# Reshaping a nanobody against a bacterial UDP-N-acetylglucosamine kinase

The target kinase sequence, possibly a single domain: MSPNVYIVAGPNGAGKTTFAREFLPNYVKCLEFANADLIAEGISPFSPEQAAIRAGRLMIEQIHLLANRSSDFGFETTLAGKSYVRLLADLKSKDYRIYLYFL

The starting binder, a nanobody: QVQLVESGGGLVQAGGSLTLSCVASGRTFRILSVGWFRQAPGKEREFVAAIESILGSTNYADSVKGRFTISRDDAKNTVYLQMNSLKPEETAVYYCAALRLINFGGREEDFDYWGQGTQVTVSS

Structure prediction before any mutation:
Amino acid sequence: MSPNVYIVAGPNGAGKTTFAREFLPNYVKCLEFANADLIAEGISPFSPEQAAIRAGRLMIEQIHLLANRSSDFGFETTLAGKSYVRLLADLKSKDYRIYLYFL
Amino acid sequence: QVQLVESGGGLVQAGGSLTLSCVASGRTFRILSVGWFRQAPGKEREFVAAIESILGSTNYADSVKGRFTISRDDAKNTVYLQMNSLKPEETAVYYCAALRLINFGGREEDFDYWGQGTQVTVSS
């Protein structure tokens, strides 16, 4: 059975986190959620620029850990730039079904 | 809300070529995977080809491999099906369909959005 990843996409301020908190646990029964802003909030409230970079790195590490276990999970992205393309290709190579929700 | 409009159907001689177009309305075309299905009279609708969003991977029914090519132009919100070396048994209504999924099968029930279809008739 193929694992699922749920990607909540849209510009900053579009309501991605609010949508994900309602949708993932309630509609697709997915409790794993990688979110760099939430990670940064937990790490360093006084140095948001440095925490932002580190939180992004930790989010990617969390995603790879979840994918190596074939766990269902969700994450947010703006789909800005092209860095997400490699991540999507990697997830597809691990037989993930990749659902895309754009806000 | 996505609307899909097919065009490019018509009458063509066996061995000929035809290009179908599917134009999508809405601002979310970039994340849509798009496919083509066809339905001949008295038969079930069958998968022809699809192109995934973002990654651009293509998949073809065995019966059309090497003769049909699917492509997309995200700037024009359009997917194309180039059909070469057409056979009379490929006479059918061709439907454009779309979904918000990468790594999917060619099953009709996985597609969320459907066009009205365009007739292709291949004469002997």

The starting site combines a target strand, Arg97 to Phe102, with neighbouring residues including Tyr84, Leu88 and Lys92 on a helix. The binder's CDR3 loop pairs with the strand, CDR2 rests against the helix, and CDR1 reaches target Leu79, Tyr84, Leu100 and Phe102.

All structures and binding outcomes here are computational estimates, and none has been measured. Numbering is sequential along each chain, rather than by an antibody scheme. Every substitution is in the binder, and each variant is compared with the parent sequence, the best design so far.

## 1. What happens with threonine in place of Leu32, methionine in place of Val34 and tyrosine in place of Phe111?

Computed binding goes down sharply, and no reliable pose emerges. Positions 32 and 34 in CDR1 and 111 in CDR3 have no stable target contact in the parent, so contacts cannot explain the drop.

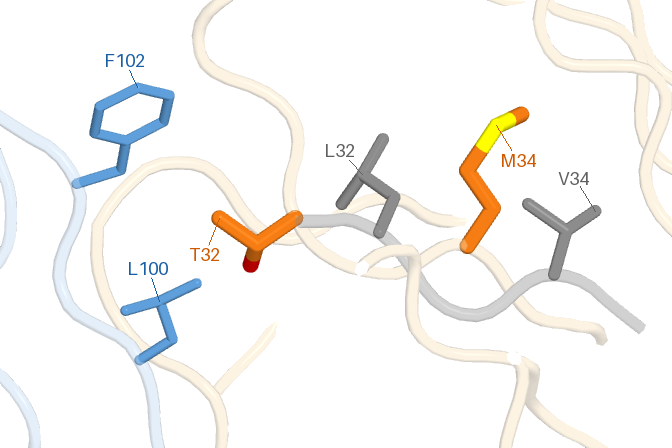
Thr32 and Met34 near target Leu100 and Phe102, with old side chains gray, new ones orange and target residues blue. In every panel, a dashed line is a polar contact in that particular model; only those that persist from model to model count as bonds in the text.

## 2. How does the binder fare with phenylalanine in place of Arg27 and asparagine in place of Arg100?

The variant ranks far lower, and its placement is uncertain. Arg27 in CDR1 has no lasting contact, while Arg100 in CDR3 forms a backbone hydrogen bond with target Leu100. Asparagine could keep that bond in principle, so the cause is unclear.

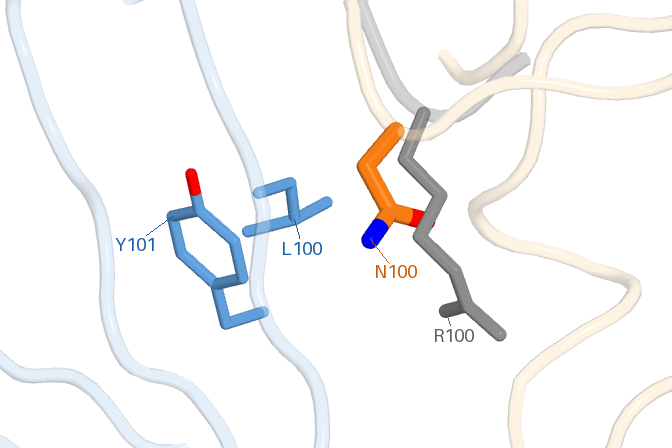
Asparagine in place of Arg100, with target Leu100 and Tyr101.

## 3. What about isoleucine in place of Arg30, methionine in place of Val34 and histidine in place of Arg100?

The predicted effect is strongly negative, with no dependable pose. Arg30 in CDR1 hydrogen-bonds to target Tyr84 and the backbone of target Leu79. Isoleucine's hydrocarbon side chain cannot form such bonds, which may contribute.

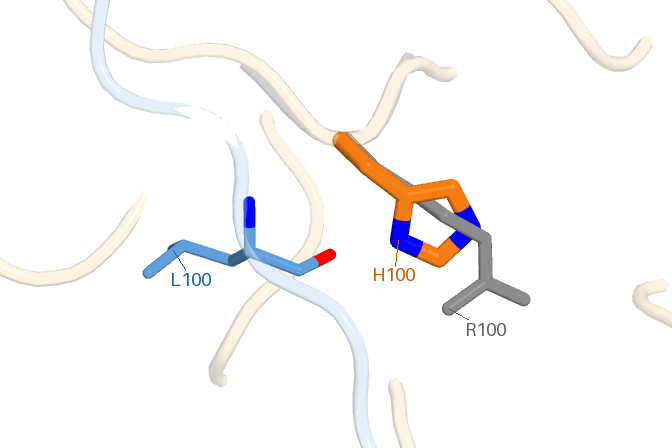
Histidine in place of Arg100, with target Leu100.

## 4. What comes of threonine in place of Leu32 with histidine in place of Arg100?

By the model, this variant is much less likely to bind. Without a trustworthy pose, the fate of the backbone bond from binder position 100 to target Leu100 is unknown, and neither substitution can be singled out.

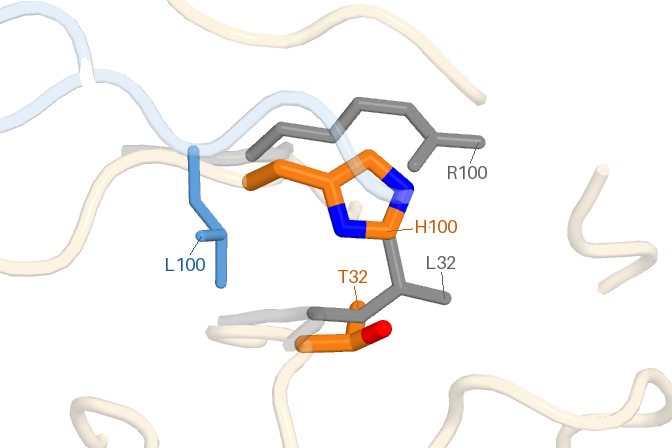
His100 and Thr32, with target Leu100.

## 5. How does alanine in place of Leu99 combine with histidine in place of Arg100?

Computed binding goes up, and this becomes the parent sequence. Binder His100 keeps the backbone pairing with target Leu100, adds another hydrogen bond to that backbone and lays its ring against target Tyr101. Binder Asn103 gains packing and a hydrogen bond at target Ile98, but stops packing against target Tyr96, and binder Arg30 loses its bond to target Leu79.

Neither residue at CDR3 position 99 has a steady contact. Since histidine also appears in two lower-ranked variants, its value may depend on its surroundings, perhaps on room left by the smaller alanine.

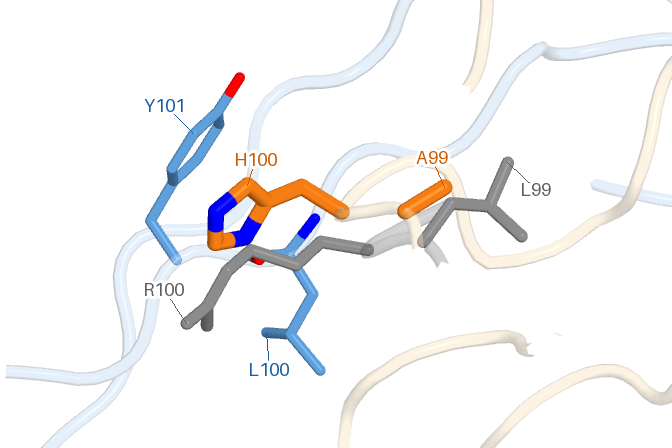
His100 and Ala99, with target Leu100 and Tyr101.

## 6. What follows from leucine in place of Ile31 and proline in place of Gly105?

The variant is superior by the score, and both substitutions carry forward. Leu31 in CDR1 keeps isoleucine's contacts with target Leu100 and Phe102 and also reaches target Leu79, extending a hydrophobic cluster. Pro105, like glycine, stays off the target but may stiffen CDR3. Binder Phe104 now meets target Lys92, while binder Ile54 leaves target Leu100.

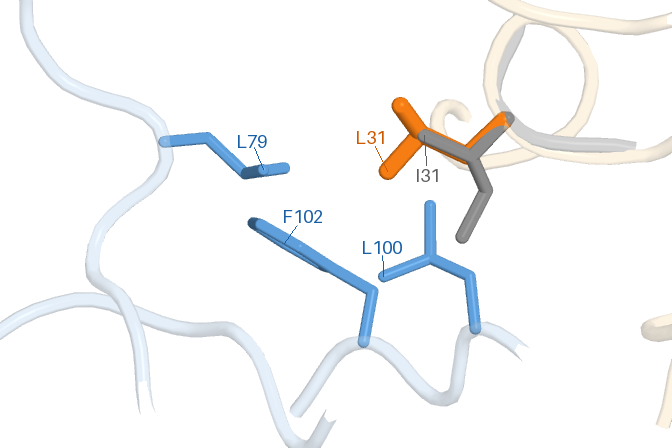
Leucine in place of Ile31, with target Leu79, Leu100 and Phe102.

## 7. On this parent, what do threonine in place of Leu32, methionine in place of Val34 and tyrosine in place of Phe111 do?

The variant ranks lower. None of the three positions holds a target contact before or after, yet Leu55 in CDR2 loses target Ala89 and Lys92. The effect is presumably indirect, through loop shape.

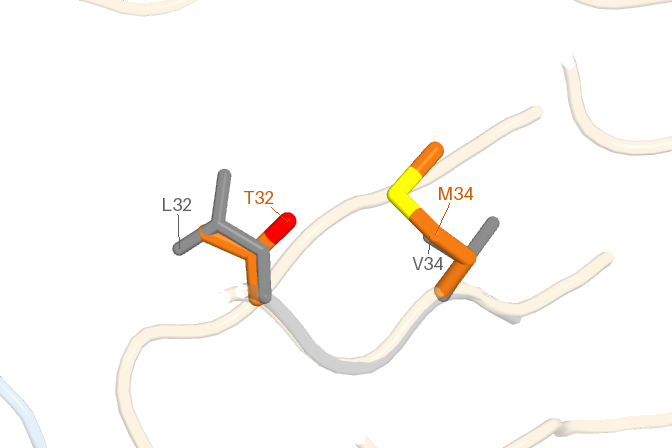
Thr32 and Met34, with no target residue close enough to draw.

## 8. What changes with valine in place of Leu31 and phenylalanine in place of Leu101?

The predicted effect is negative. The shorter Val31 still touches target Leu100 and Phe102 but misses Leu79. Phe101 in CDR3 meets target Arg97 and Tyr99 just as leucine does, so its ring adds no new partner. In CDR2, Ile54 regains target Leu100, but Leu55 and Ser57 both lose target Lys92.

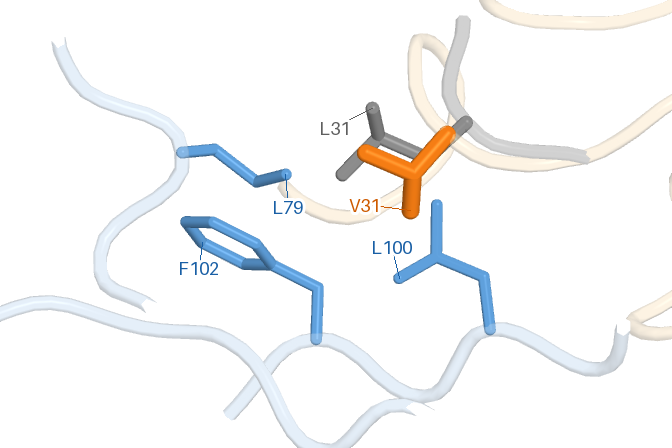
Valine in place of Leu31, with target Leu79, Leu100 and Phe102.

## 9. How do proline in place of Leu31 and arginine in place of Leu101 compare?

By the model, the variant is less likely to bind. Pro31 also falls short of target Leu79. Binder Arg101 keeps contact with target Arg97 and Tyr99, but brings two positive charges together, a plausible penalty. Binder Thr28 and Leu55 lose packing too.

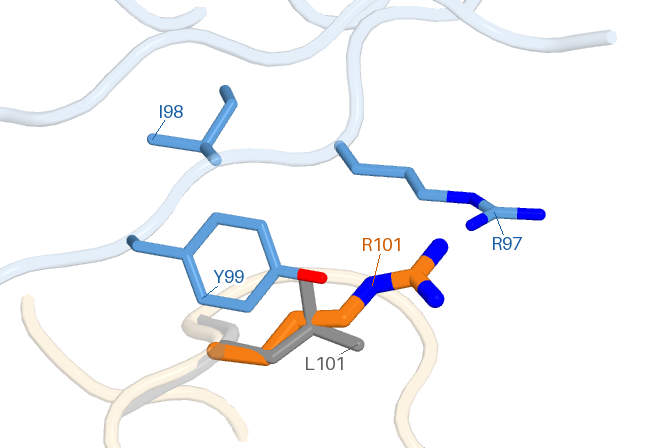
Arginine in place of Leu101, with target Arg97, Ile98 and Tyr99.

## 10. What results from glutamine in place of Leu101 and threonine in place of Ile102?

Computed binding goes down steeply. Gln101 keeps leucine's partners. Thr102 in CDR3 preserves the backbone pairing with target Ile98 and adds a hydrogen bond, yet packs only against target Leu100, where isoleucine covers both. The salt bridge from binder Asp110 to target Arg97 goes, as does binder Leu55's packing against target Leu88 and Lys92. An extra polar bond seems poor compensation for these losses.

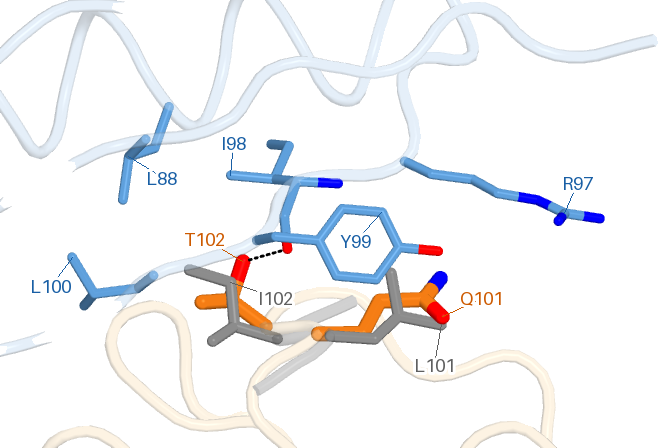
Thr102 and Gln101, with target Leu88 and Arg97 through Leu100.

## 11. What happens with isoleucine in place of Leu31, threonine in place of Leu32 and methionine in place of Val34?

The predicted effect is positive, making this the new parent sequence. The pose shifts: position 31 gives up its target contacts, Thr32 just brushes target Leu100 and Phe102, and Met34 has no steady contact. Binder Phe29 now settles against target Phe19, Tyr101 and Leu103, an aromatic and hydrophobic patch well suited to its ring.

That gain may outweigh the lost contacts of binder Thr28, Glu52 and Ile54 with target Phe102, Lys92 and Tyr84, respectively. Variant 7 also carries Thr32 and Met34, so their effect appears to depend on position 31, position 111 or both.

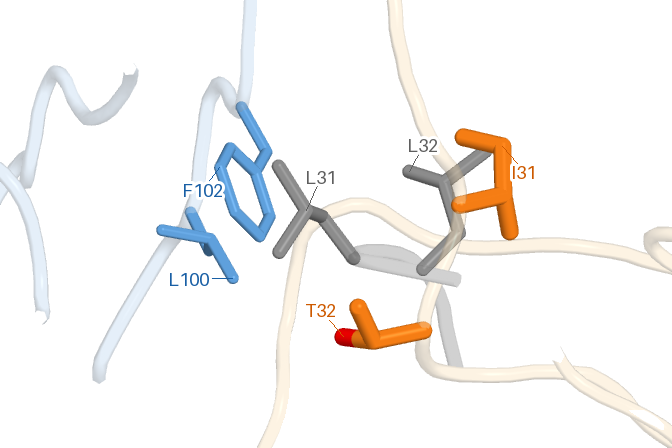
Ile31 and Thr32 with target Leu100 and Phe102, the old binder laid onto the new pose.

## 12. What about tyrosine in place of Thr32 and tyrosine in place of Leu55?

This variant is far inferior by the score. Tyr32 makes no lasting contact. Tyr55 keeps target Leu88, trades Lys92 for Ala89 and hydrogen-bonds to the backbone of target Val85 and Ala89. The pose moves again, restoring the starting contacts of binder Thr28 and Ile31 but pulling Phe29 off its patch, probably the costlier change.

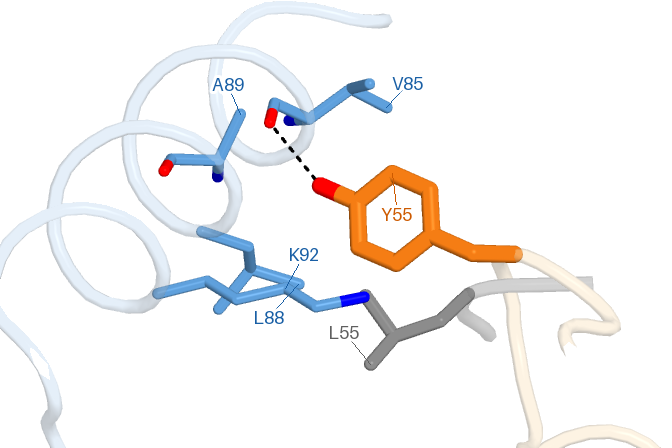
Tyrosine in place of Leu55, with target Val85, Leu88, Ala89 and Lys92.

## 13. How do proline in place of Ile31, isoleucine in place of Thr32 and glycine in place of Pro105 play out?

The variant ranks lower. Ile32 lies more fully against target Leu100 and Phe102 than threonine does, while positions 31 and 105 stay clear of the target. Contacts do not account for the decline, though altered loop flexibility might.

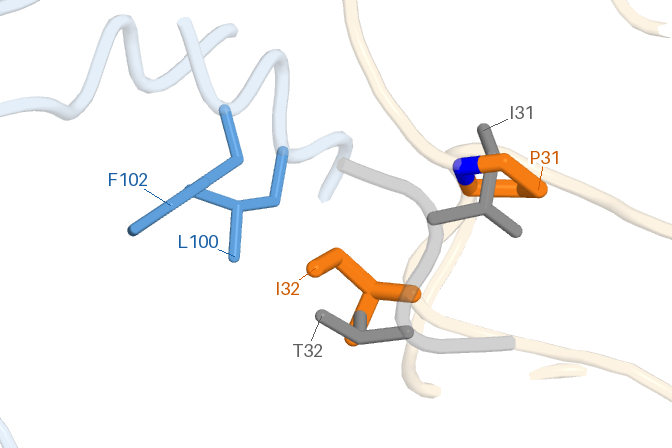
Ile32 and Pro31, with target Leu100 and Phe102.

## 14. What comes of lysine in place of Phe29 and valine in place of Ile54?

The model finds binding far less likely and offers no reliable pose. Lysine brings a charge to the position facing target Phe19, Tyr101 and Leu103, and valine shortens the CDR2 side chain touching target Leu100. Either could weaken hydrophobic packing.

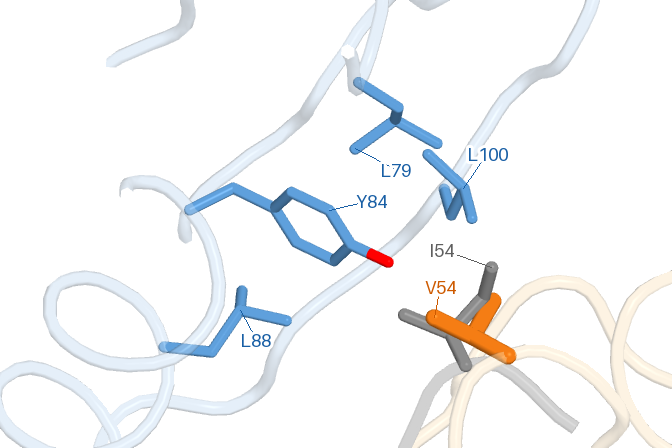
Valine in place of Ile54, with target Leu79, Tyr84, Leu88 and Leu100.

## 15. What do isoleucine in place of Phe29 and tryptophan in place of Leu101 bring?

Computed binding goes down heavily, and the pose is unresolved. Isoleucine is hydrophobic but lacks the flat ring that meets target Phe19 and Tyr101. Tryptophan may be too bulky beside target Arg97 and Tyr99. Their separate effects are unknown.

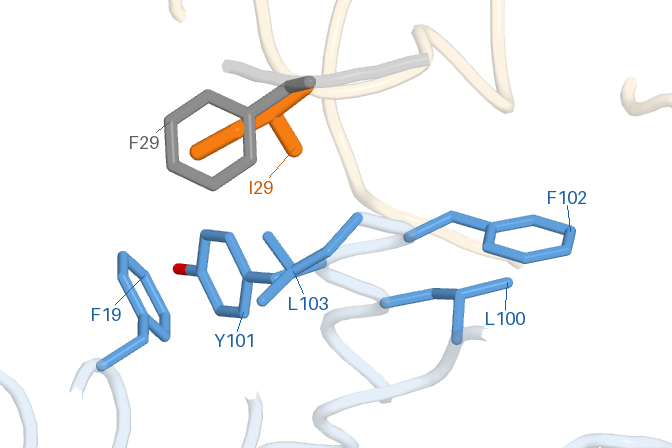
Isoleucine in place of Phe29, with target Phe19 and Leu100 through Leu103.

## 16. What follows from leucine in place of Ile102 and tyrosine in place of Phe111?

The predicted effect is strongly negative. Leu102 keeps its backbone bond and packing with target Ile98 but loses target Leu100, as does binder Ile54. Binder Arg30 loses a backbone bond to target Phe102, and renewed CDR2 contacts with target Leu88 and Lys92 apparently do not compensate.

Isoleucine's branching may fit better here. However, Tyr111, though off the target, accompanies a decline every time it appears.

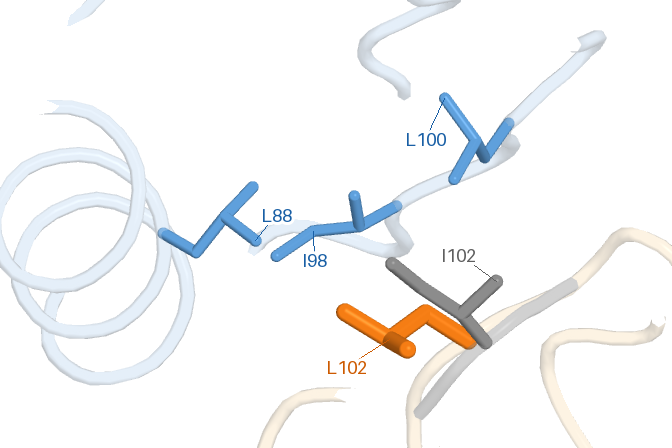
Leucine in place of Ile102, with target Leu88, Ile98 and Leu100.

## 17. How does the binder fare with glutamine in place of Leu101, proline in place of Ile102 and histidine in place of Asn103?

It ranks far lower and cannot be placed with confidence. All three positions line the target strand. Proline lacks a backbone NH and could disrupt pairing with target Ile98, while histidine may not reproduce Asn103's hydrogen bonds to the backbone of target Tyr96 and Ile98.

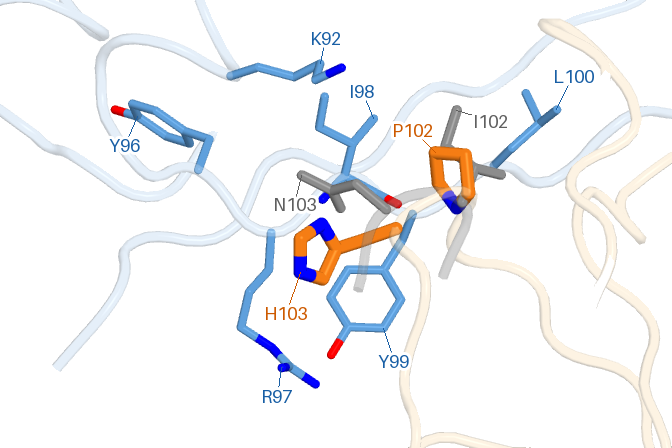
His103 and Pro102 with target Lys92 and Tyr96 through Leu100, the variant laid onto the parent's pose.

## What the predictions favor

Variant 11 is the best overall, ranking far higher than the start with a confidently predicted interface. It carries the new residues Thr32, Met34, Ala99, His100 and Pro105, while position 31 is back to isoleucine.

Its sequence: QVQLVESGGGLVQAGGSLTLSCVASGRTFRITSMGWFRQAPGKEREFVAAIESILGSTNYADSVKGRFTISRDDAKNTVYLQMNSLKPEETAVYYCAAAHLINFPGREEDFDYWGQGTQVTVSS

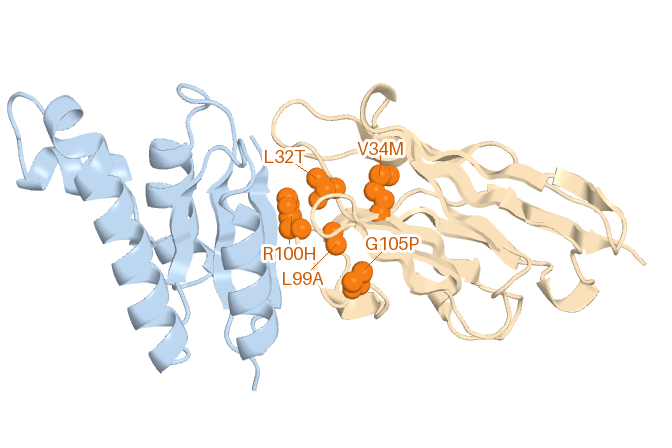
The final complex, target pale blue and binder pale orange, with side chains that differ from the start as orange spheres.

The predictions favor backbone pairing along the target strand: binder Ile102, His100 and Arg30 with target Ile98, Leu100 and Phe102, respectively. Small, polar Asn103 adds bonds to the target backbone, and binder Asp110 offers a negative charge to target Arg97.

Around that pairing, the favored side chains are mostly hydrophobic or aromatic. Binder Phe29 covers target Phe19, Tyr101 and Leu103, and His100 adds a ring against target Tyr101. Binder Ile102 spans target Ile98 and Leu100, and Leu101 lies over target Arg97 and Tyr99. In CDR2, Ile54 meets target Leu100, and Leu55 meets target Leu88 and Lys92.

Because substitutions come in groups, the cautions are inferences. The predictions argue against replacing binder Phe29 or Ile102, putting bulky, polar or positive side chains at binder position 101, and introducing tyrosine at binder positions 32, 55 or 111. Extra hydrogen bonds are not favored when they come at the cost of hydrophobic packing.